# Fitting a helical minibinder to a bacterial transposase

This site on a bacterial transposase poses a problem of mixed chemistry. Its strands and an adjoining loop place nonpolar and aromatic side chains among charges of both signs, so a binder has to cover greasy patches while accommodating their polar neighbors. The candidate here is a helical minibinder of 84 residues. Every structure and binding outcome below comes from computer modelling, with nothing measured at the bench.

Target sequence: MIVNKLNEWRIATSTNGHEIQVKVIPLKRIQNALTGKTWVEVGKAIQLKSGEEVGLNLDGKSFYASYNQLYRLN

Starting binder: SSPAEEREEIRYMRLHTSVANNFLKDNDYTLDQVRKNKGILRKIRRDVKKLGNSPEMLEAKRKLFTAIDAFEVKAAAVEAAAAQ

Here is the predicted structure of the unmutated complex.
Amino acid sequence: MIVNKLNEWRIATSTNGHEIQVKVIPLKRIQNALTGKTWVEVGKAIQLKSGEEVGLNLDGKSFYASYNQLYRLN
Amino acid sequence: SSPAEEREEIRYMRLHTSVANNFLKDNDYTLDQVRKNKGILRKIRRDVKKLGNSPEMLEAKRKLFTAIDAFEVKAAAVEAAAAQ
């Protein structure tokens, strides 16, 4: 199966079965290089439909969203 | 650094603060996940110490370092339990 490309909305499901759409987005930092500054990807985060960003938990698959509910990427 | 760079560093610190605090809520992590993230958070602390100290930066650093310290305490307990 061809995996979805970056910047596509995915489904995440709460422990209570509630589904929301989210994006996995890159976290970037500026690094100073010999030729100047550049943006380097250093991790991933979750973007909600509202535009709010939340951290991706240690398992690389779950995150907390509205009302402190735990969601997992399908 | 520029205001845009500062905003991105604050965003980065806030997201890692959240992840470290989420670890405190949950017990479903493997030892390997804990060890990997301990290393990541230690590197983040070192890198962030080099950043500027505007009022907004200092607040983000304080919250991040508090979360990392709490993470380290729980991570040590997890590692100790695994060694038994």
């Amino acid at each position: 199966m061809i995996v979805n490309k970056l910047n596509e909305w995915r489904i995440a499901t709460s422990t209570n079965g509630h589904e929301i759409q989210v994006k996995v987005i890159p976290l970037k930092r500026i690094q100073n290089a010999l030729t100047g500054k550049t943006w380097v990807e250093v991790g991933k985060a979750i973007q909600l439909k509202s535009g709010e960003e939340v951290g991706l938990n240690l398992d690389g698959k779950s995150f907390y969203a509205s009302y402190n509910q735990l969601y997992r990427l399908n | 650094s520029s205001p845009a760079e500062e905003r991105e560093e604050i965003r980065y610190m806030r997201l890692h603060t959240s992840v470290a605090n989420n670890f405190l809520k949950d017990n479903d992590y493997t030892l390997d996940q804990v060890r990997k993230n301990k290393g990541i958070l230690r590197k983040i602390r070192r890198d962030v110490k080099k950043l500027g100290n505007s009022p907004e930066m200092l607040e983000a650093k304080r919250k991040l370092f508090t979360a990392i310290d709490a993470f380290e305490v729980k991570a040590a307990a997890v590692e100790a339990a695994a060694a038994q």

Each design makes one or more swaps in the parent sequence, meaning the best binder so far, and is compared with it. The parent changes only where stated. Transposase residues are always marked as the target's, and all others belong to the binder.

## Design 1: Q33I, F71W

Q33 in helix 2 grazes target L58 and D59, while F71 in helix 3 rests on target L58. What happens with isoleucine and tryptophan in their places?

Prediction: Computed binding goes down sharply, and no reliable bound arrangement emerges. The new shapes may fit poorly around the target loop, but neither swap can be blamed individually.

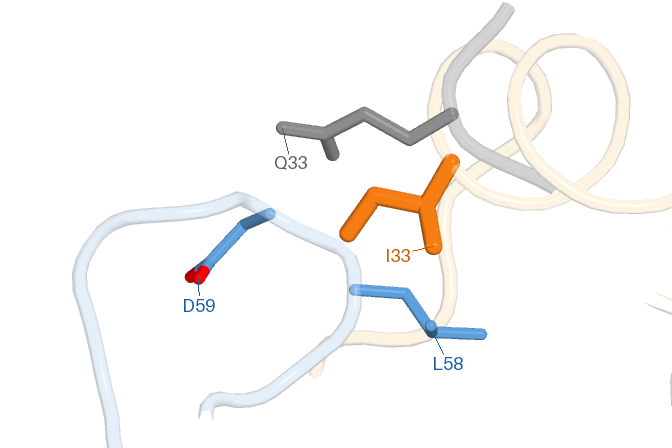
Q33I beside target L58 and D59, with the old side chain gray, the new one orange and target residues blue. These views use one predicted model apiece and draw its polar contacts as dashes; the text goes by what most predictions agree on, which may be fewer bonds.

## Design 2: K25R

K25 in helix 1 lies against target Y64 and hydrogen-bonds to target N68. Does arginine make a difference?

Prediction: The swap is predicted to be harmless but offers no clear gain, so K25 stays. Arginine keeps both contacts, and N22 and Y29 now pack against target N57. Either long, positive side chain seems to serve.

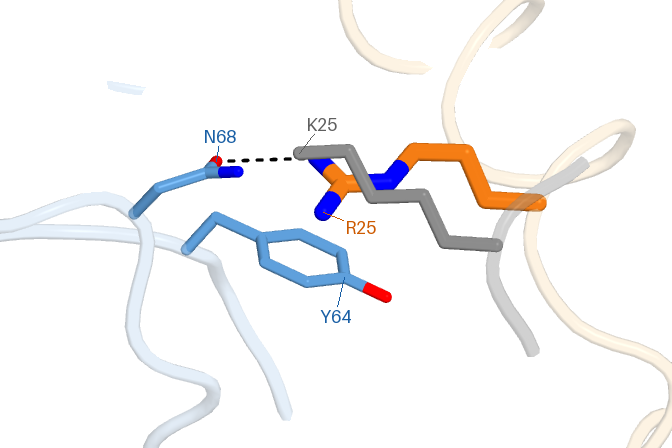
K25R with target Y64 and N68.

## Design 3: E5Y, L15W

In helix 1, E5 touches target I30 and forms a salt bridge with target K37, while L15 sits against target L27, E53 and V54. What if both become aromatic?

Prediction: This design is predicted to bind far more weakly and has no dependable placement on the target. Tyrosine cannot form the salt bridge, and tryptophan may be too large for leucine's space. Either could contribute.

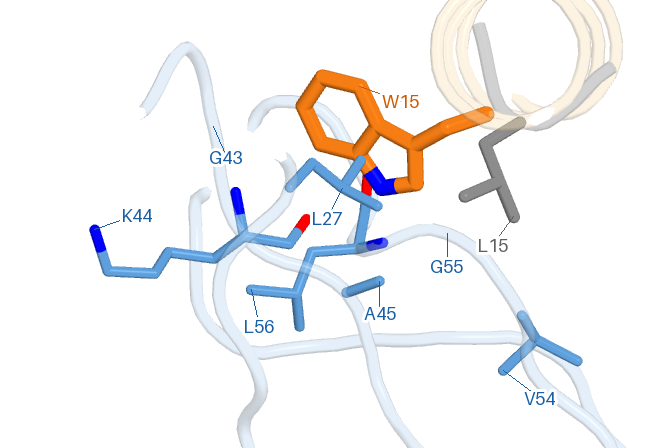
L15W among target L27, G43, K44, A45, V54, G55 and L56.

## Design 4: L15F, N22F, Q33V

L15 covers the patch around target L27. Further along helix 1, N22 hydrogen-bonds to target N57 and touches target Y64, while Q33 skims the target loop. How do two phenylalanines and a valine fare?

Prediction: Predicted affinity decreases steeply, leaving the complex poorly defined. Added bulk and the loss of a hydrogen-bonding amide are plausible causes, though the three effects cannot be separated.

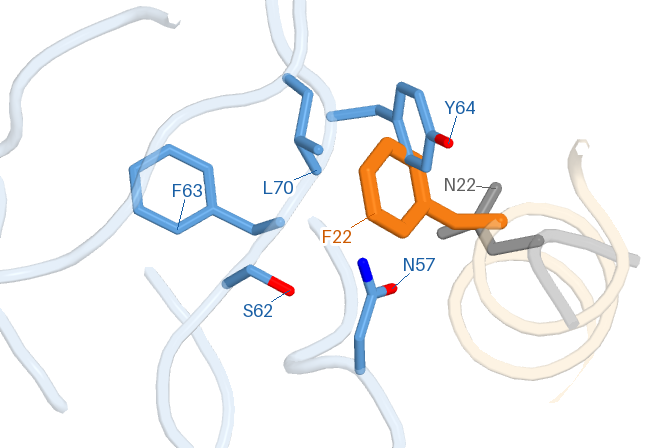
N22F, laid onto the parent's pose, with target N57, S62, F63, Y64 and L70.

## Design 5: R11K, F71W

R11 in helix 1 packs against target E53 and pairs with its charge, and F71 contacts target L58. What do lysine and tryptophan do here?

Prediction: The pair is expected to help, and both swaps enter the parent sequence. K11 keeps the salt bridge, while W71 has no lasting target contact.

The binder also shifts. S1 and E9 now engage target K37, and Y12 reaches target K28. Meanwhile E5 leaves target I30 and K37, and E9 gives up target R29. The gain may come from this repositioning, since contacts at the swapped positions do not explain it.

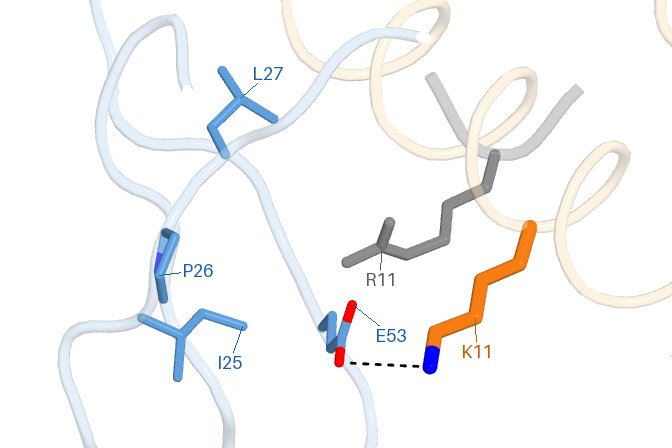
R11K near target I25, P26, L27 and E53.

## Design 6: D26K, D28H, K43Q

In the loop after helix 1, D26 touches target N57 and D28 lies near the similarly negative target D59. K43 in helix 2 rests against the similarly positive target R29. What comes of changing all three charges?

Prediction: Computed binding goes down. K26 moves to target Y64, H28 makes no steady contact, and Q43 stays on target R29. Any relief from repulsion seems outweighed, perhaps by the loss of D26's contact.

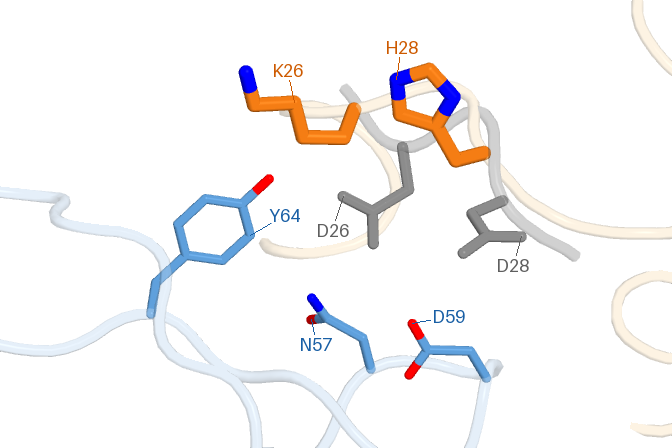
D28H and D26K with target N57, D59 and Y64.

## Design 7: N22F

In the current parent, N22 leans on target Y64. How does phenylalanine do as the only swap?

Prediction: It is predicted to be very harmful, and no convincing complex forms. Although two aromatic rings can pack well together, this position probably lacks the room or needs a polar group.

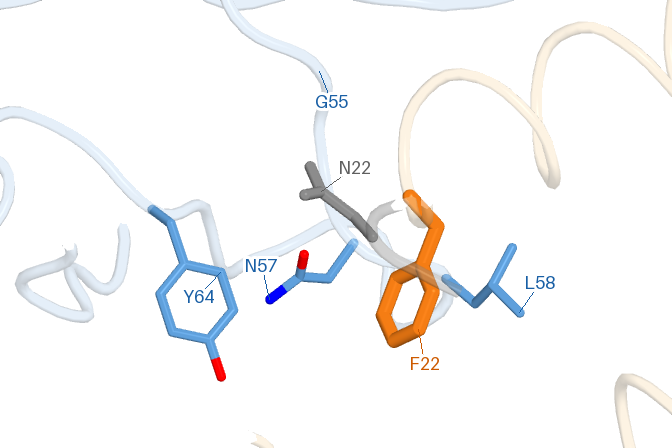
N22F beside target G55, N57, L58 and Y64.

## Design 8: K25S, L51I

K25 contacts target Y64 and N68, and L51, in the loop after helix 2, touches target I30. What follows from shortening one and moving the branch point of the other?

Prediction: These swaps are expected to hurt badly, and the binder's position becomes uncertain. Serine probably cannot reach lysine's partners, although isoleucine may share responsibility.

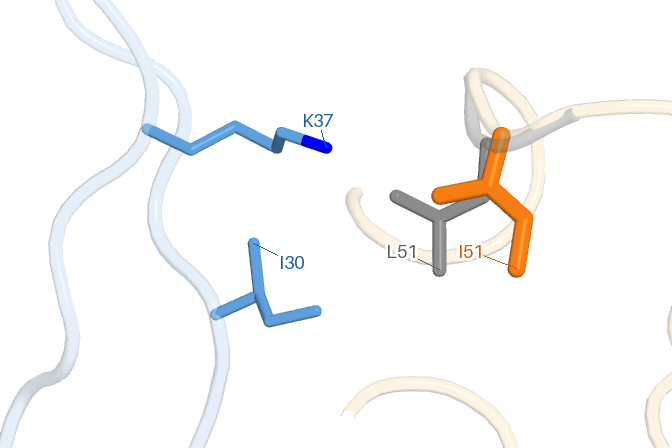
L51I, superimposed on the parent's pose, with target I30 and K37.

## Design 9: N22V

Valine is nonpolar and close to asparagine in size. Can it stand in for N22 against target Y64?

Prediction: Predicted affinity decreases greatly, with no trustworthy bound structure. Since valine and phenylalanine both fare poorly, bulk alone is an unlikely explanation. Asparagine's shape and polar amide probably matter.

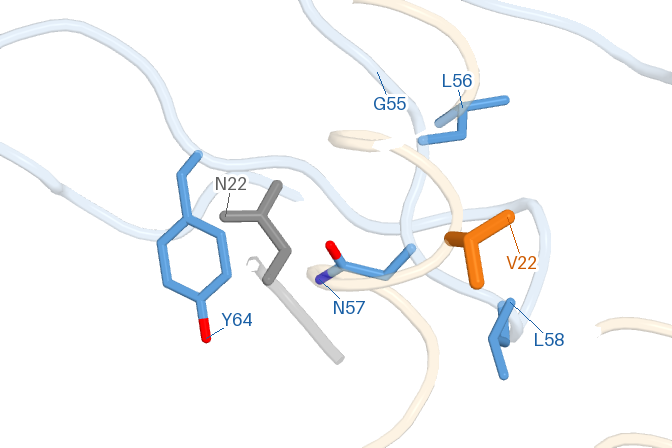
N22V, placed on the parent's pose, with target G55, L56, N57, L58 and Y64.

## Design 10: V19L

V19 in helix 1 sits on target G55. What does leucine, one carbon larger, change?

Prediction: The design is predicted to bind much more weakly and cannot be placed reliably. Glycine lets a helix approach the target backbone closely, so a longer side chain may push the surfaces apart.

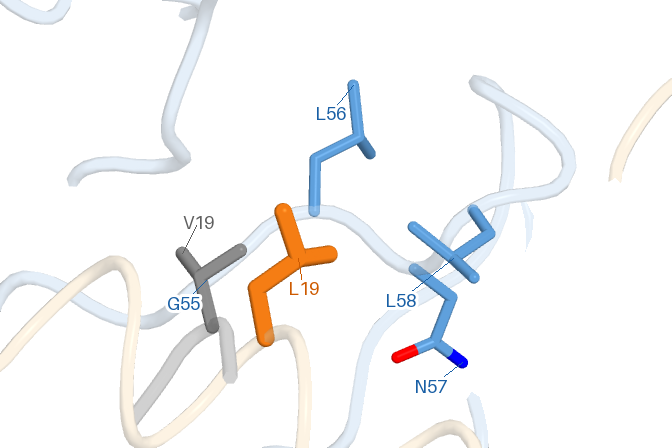
V19L facing target G55, L56, N57 and L58.

## Design 11: N22G, D26F, N37I

N22 touches target Y64, D26 touches target N57, and N37 in helix 2 touches target L58. What if all three lose their polar side chains?

Prediction: Computed binding goes far down, and no clear docking arrangement remains. This fits the sensitivity of position 22, and glycine can also loosen a helix, but the other swaps may contribute.

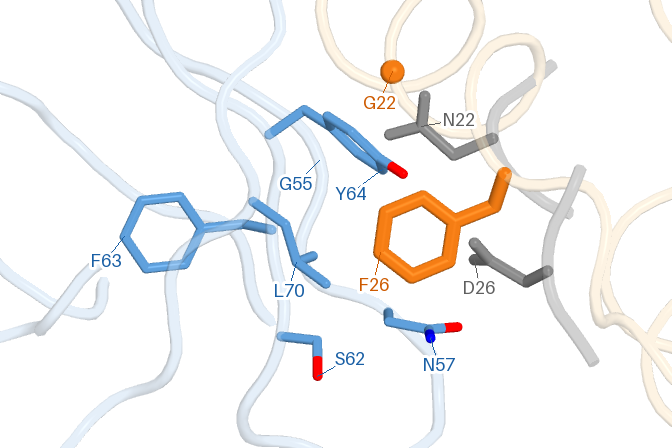
D26F and N22G with target G55, N57, S62, F63, Y64 and L70.

## Design 12: Y12I, K43Q

Y12 in helix 1 spreads across target K28, R29, I30 and W39, while K43 adjoins target R29. How do isoleucine and glutamine compare?

Prediction: Together they are predicted to be severely harmful, leaving the interface unresolved. Isoleucine probably cannot cover the surface that tyrosine's broad ring does, though that swap is not tested alone.

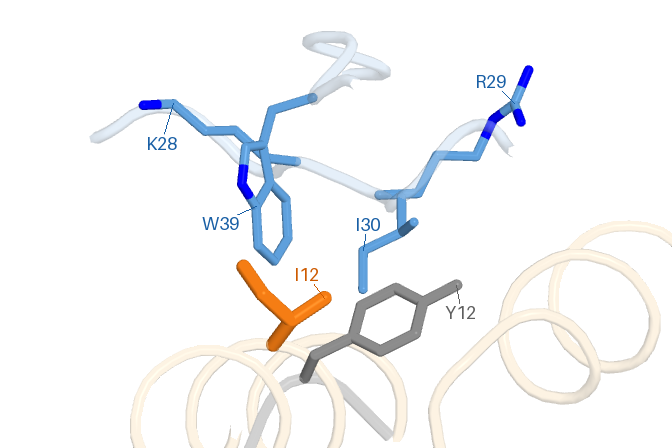
Y12I with target K28, R29, I30 and W39.

## Design 13: K43L

K43 packs against target R29, bringing two positive charges close. What is the effect of leucine?

Prediction: This design is predicted to bind more tightly and becomes the parent sequence. L43 still rests on target R29, so the likely benefit is packing without repulsion. Glutamine also removes the charge in designs 6 and 12, where accompanying swaps may mask any benefit.

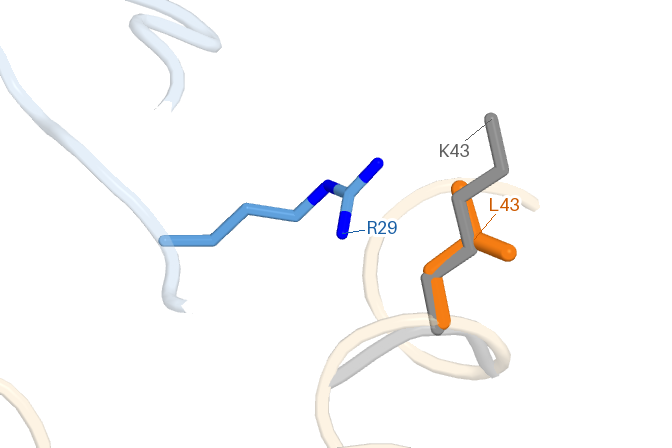
K43L next to target R29.

## Design 14: L15K, F23P

L15 nestles among target L27, A45, E53 and V54, and F23, also in helix 1, lies on target L58. What do lysine and proline bring?

Prediction: Predicted affinity decreases by a wide margin. K15 gains a salt bridge to target E53 but loses target A45 and V54. P23 touches target Y64 instead of target L58, and K25 loses its partners. The new charge pair apparently cannot repay the lost nonpolar packing and proline's likely distortion of the helix.

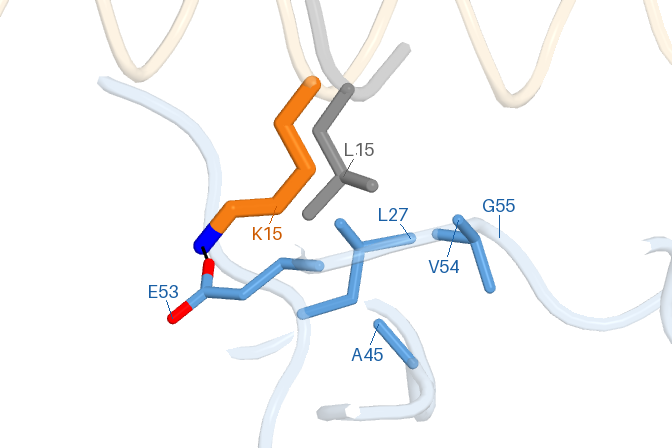
L15K among target L27, A45, E53, V54 and G55.

## Design 15: D26S, L51F

Loop residues D26 and L51 rest on target N57 and I30, respectively. What if the first shrinks and the second grows?

Prediction: The combination is expected to hurt. F51 keeps its partner, but S26 only brushes target N57 and Y64. Some contacts appear elsewhere, including a salt bridge from E5 to target K37, while V19 leaves target G55 and D47 leaves target N32. Those losses may dominate.

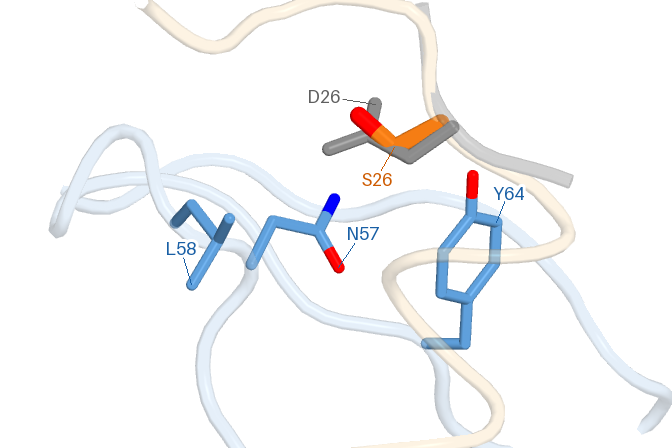
D26S near target N57, L58 and Y64.

## Design 16: L43I, W71F

L43 lies against target R29, and W71 has no persistent target contact. How does the binder respond to isoleucine at 43 and a return to phenylalanine at 71?

Prediction: Computed binding goes up, and both swaps are carried forward. I43 keeps target R29 and F71 regains target L58, although Q33 loses a hydrogen bond to that leucine's backbone. Restored nonpolar packing is a plausible reason, but neither swap is isolated.

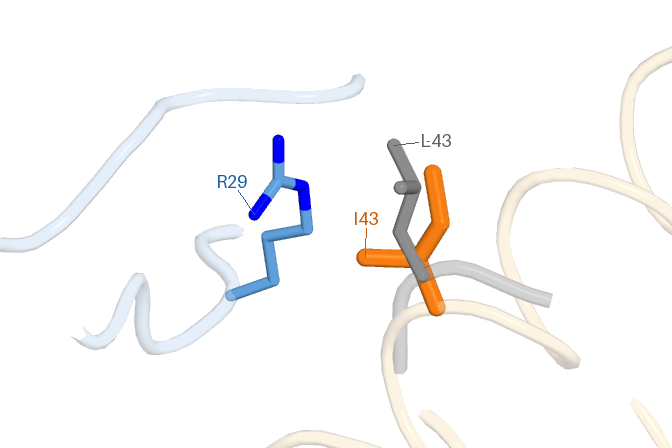
L43I beside target R29.

## Design 17: K11R, Y29H, I44T

K11 forms a salt bridge with target E53, loop residue Y29 grazes target L58, and I44 in helix 2 contacts target R29. What results from arginine, histidine and threonine?

Prediction: Predicted affinity increases, making this the parent sequence. R11 adds packing to its salt bridge, H29 and T44 touch their partners only lightly, and D47 gains target I30. Arginine's fuller contact may help, but the contacts do not clearly account for the gain.

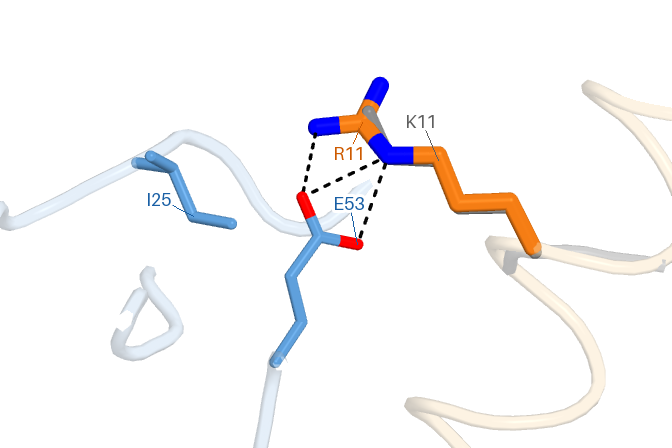
K11R with target I25 and E53.

## Design 18: Q33Y, K50H

In helix 2, Q33 now rests on target L58 and K50 on target N32. What happens when rings replace these flexible side chains?

Prediction: The design is predicted to bind far more weakly, with no credible bound position. Rigid rings may fit poorly where flexible chains can adapt, though either swap could be responsible.

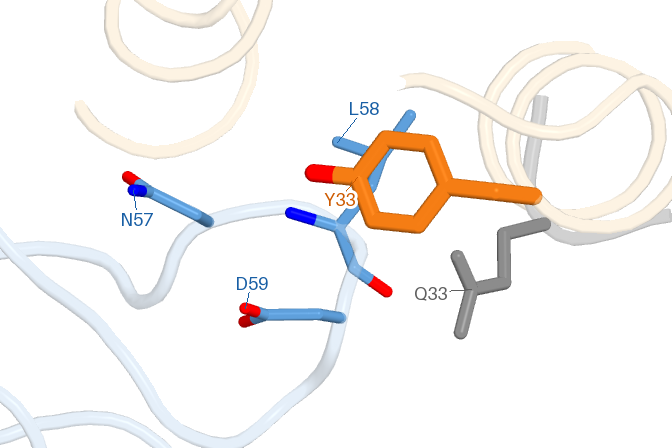
Q33Y, overlaid on the parent's pose, with target N57, L58 and D59.

## What does this target want from a binder?

Design 17 is the best overall, with a confidently modelled interface and much tighter predicted binding than the start. Its net swaps are Y29H, K43I and I44T, since positions 11 and 71 return to their original residues.

Final binder: SSPAEEREEIRYMRLHTSVANNFLKDNDHTLDQVRKNKGILRITRRDVKKLGNSPEMLEAKRKLFTAIDAFEVKAAAVEAAAAQ

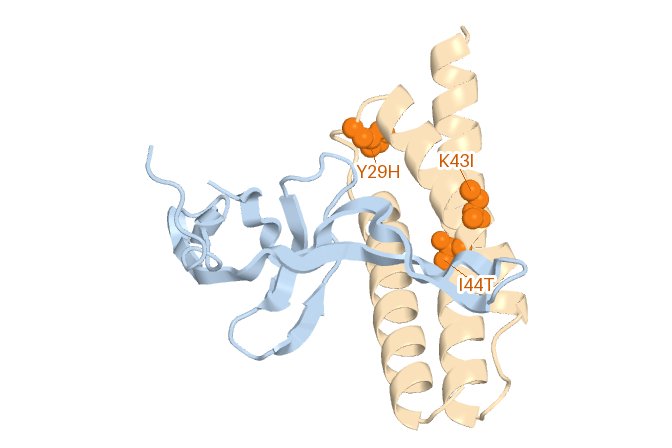
The final complex, with the target pale blue, the binder pale orange and side chains that differ from the start as orange spheres.

The predictions favor a closely fitted helix 1. Single swaps give the clearest evidence, supporting compact V19 over target G55 and polar N22, which in the final model hydrogen-bonds to target N57 and the backbone of target G55. Combined swaps suggest keeping aromatic Y12 by target W39 and aliphatic L15 on target L27, A45 and V54. Long, positive side chains suit position 11, facing target E53, and position 25, facing target Y64 and N68.

Elsewhere, the favored design surrounds target L58 with F23, Q33, N37 and F71. It meets target R29 with a salt bridge from D47 and an uncharged, aliphatic residue at 43.

The predictions argue against lysine at 43, extra length at 19 and nonpolar replacements at 22. Less directly, they discourage rings or charge at 15, proline within helix 1, and replacing D26 or Q33. Added hydrophobicity appears useful where it removes a repulsion, and costly where it crowds a close fit or displaces a polar contact.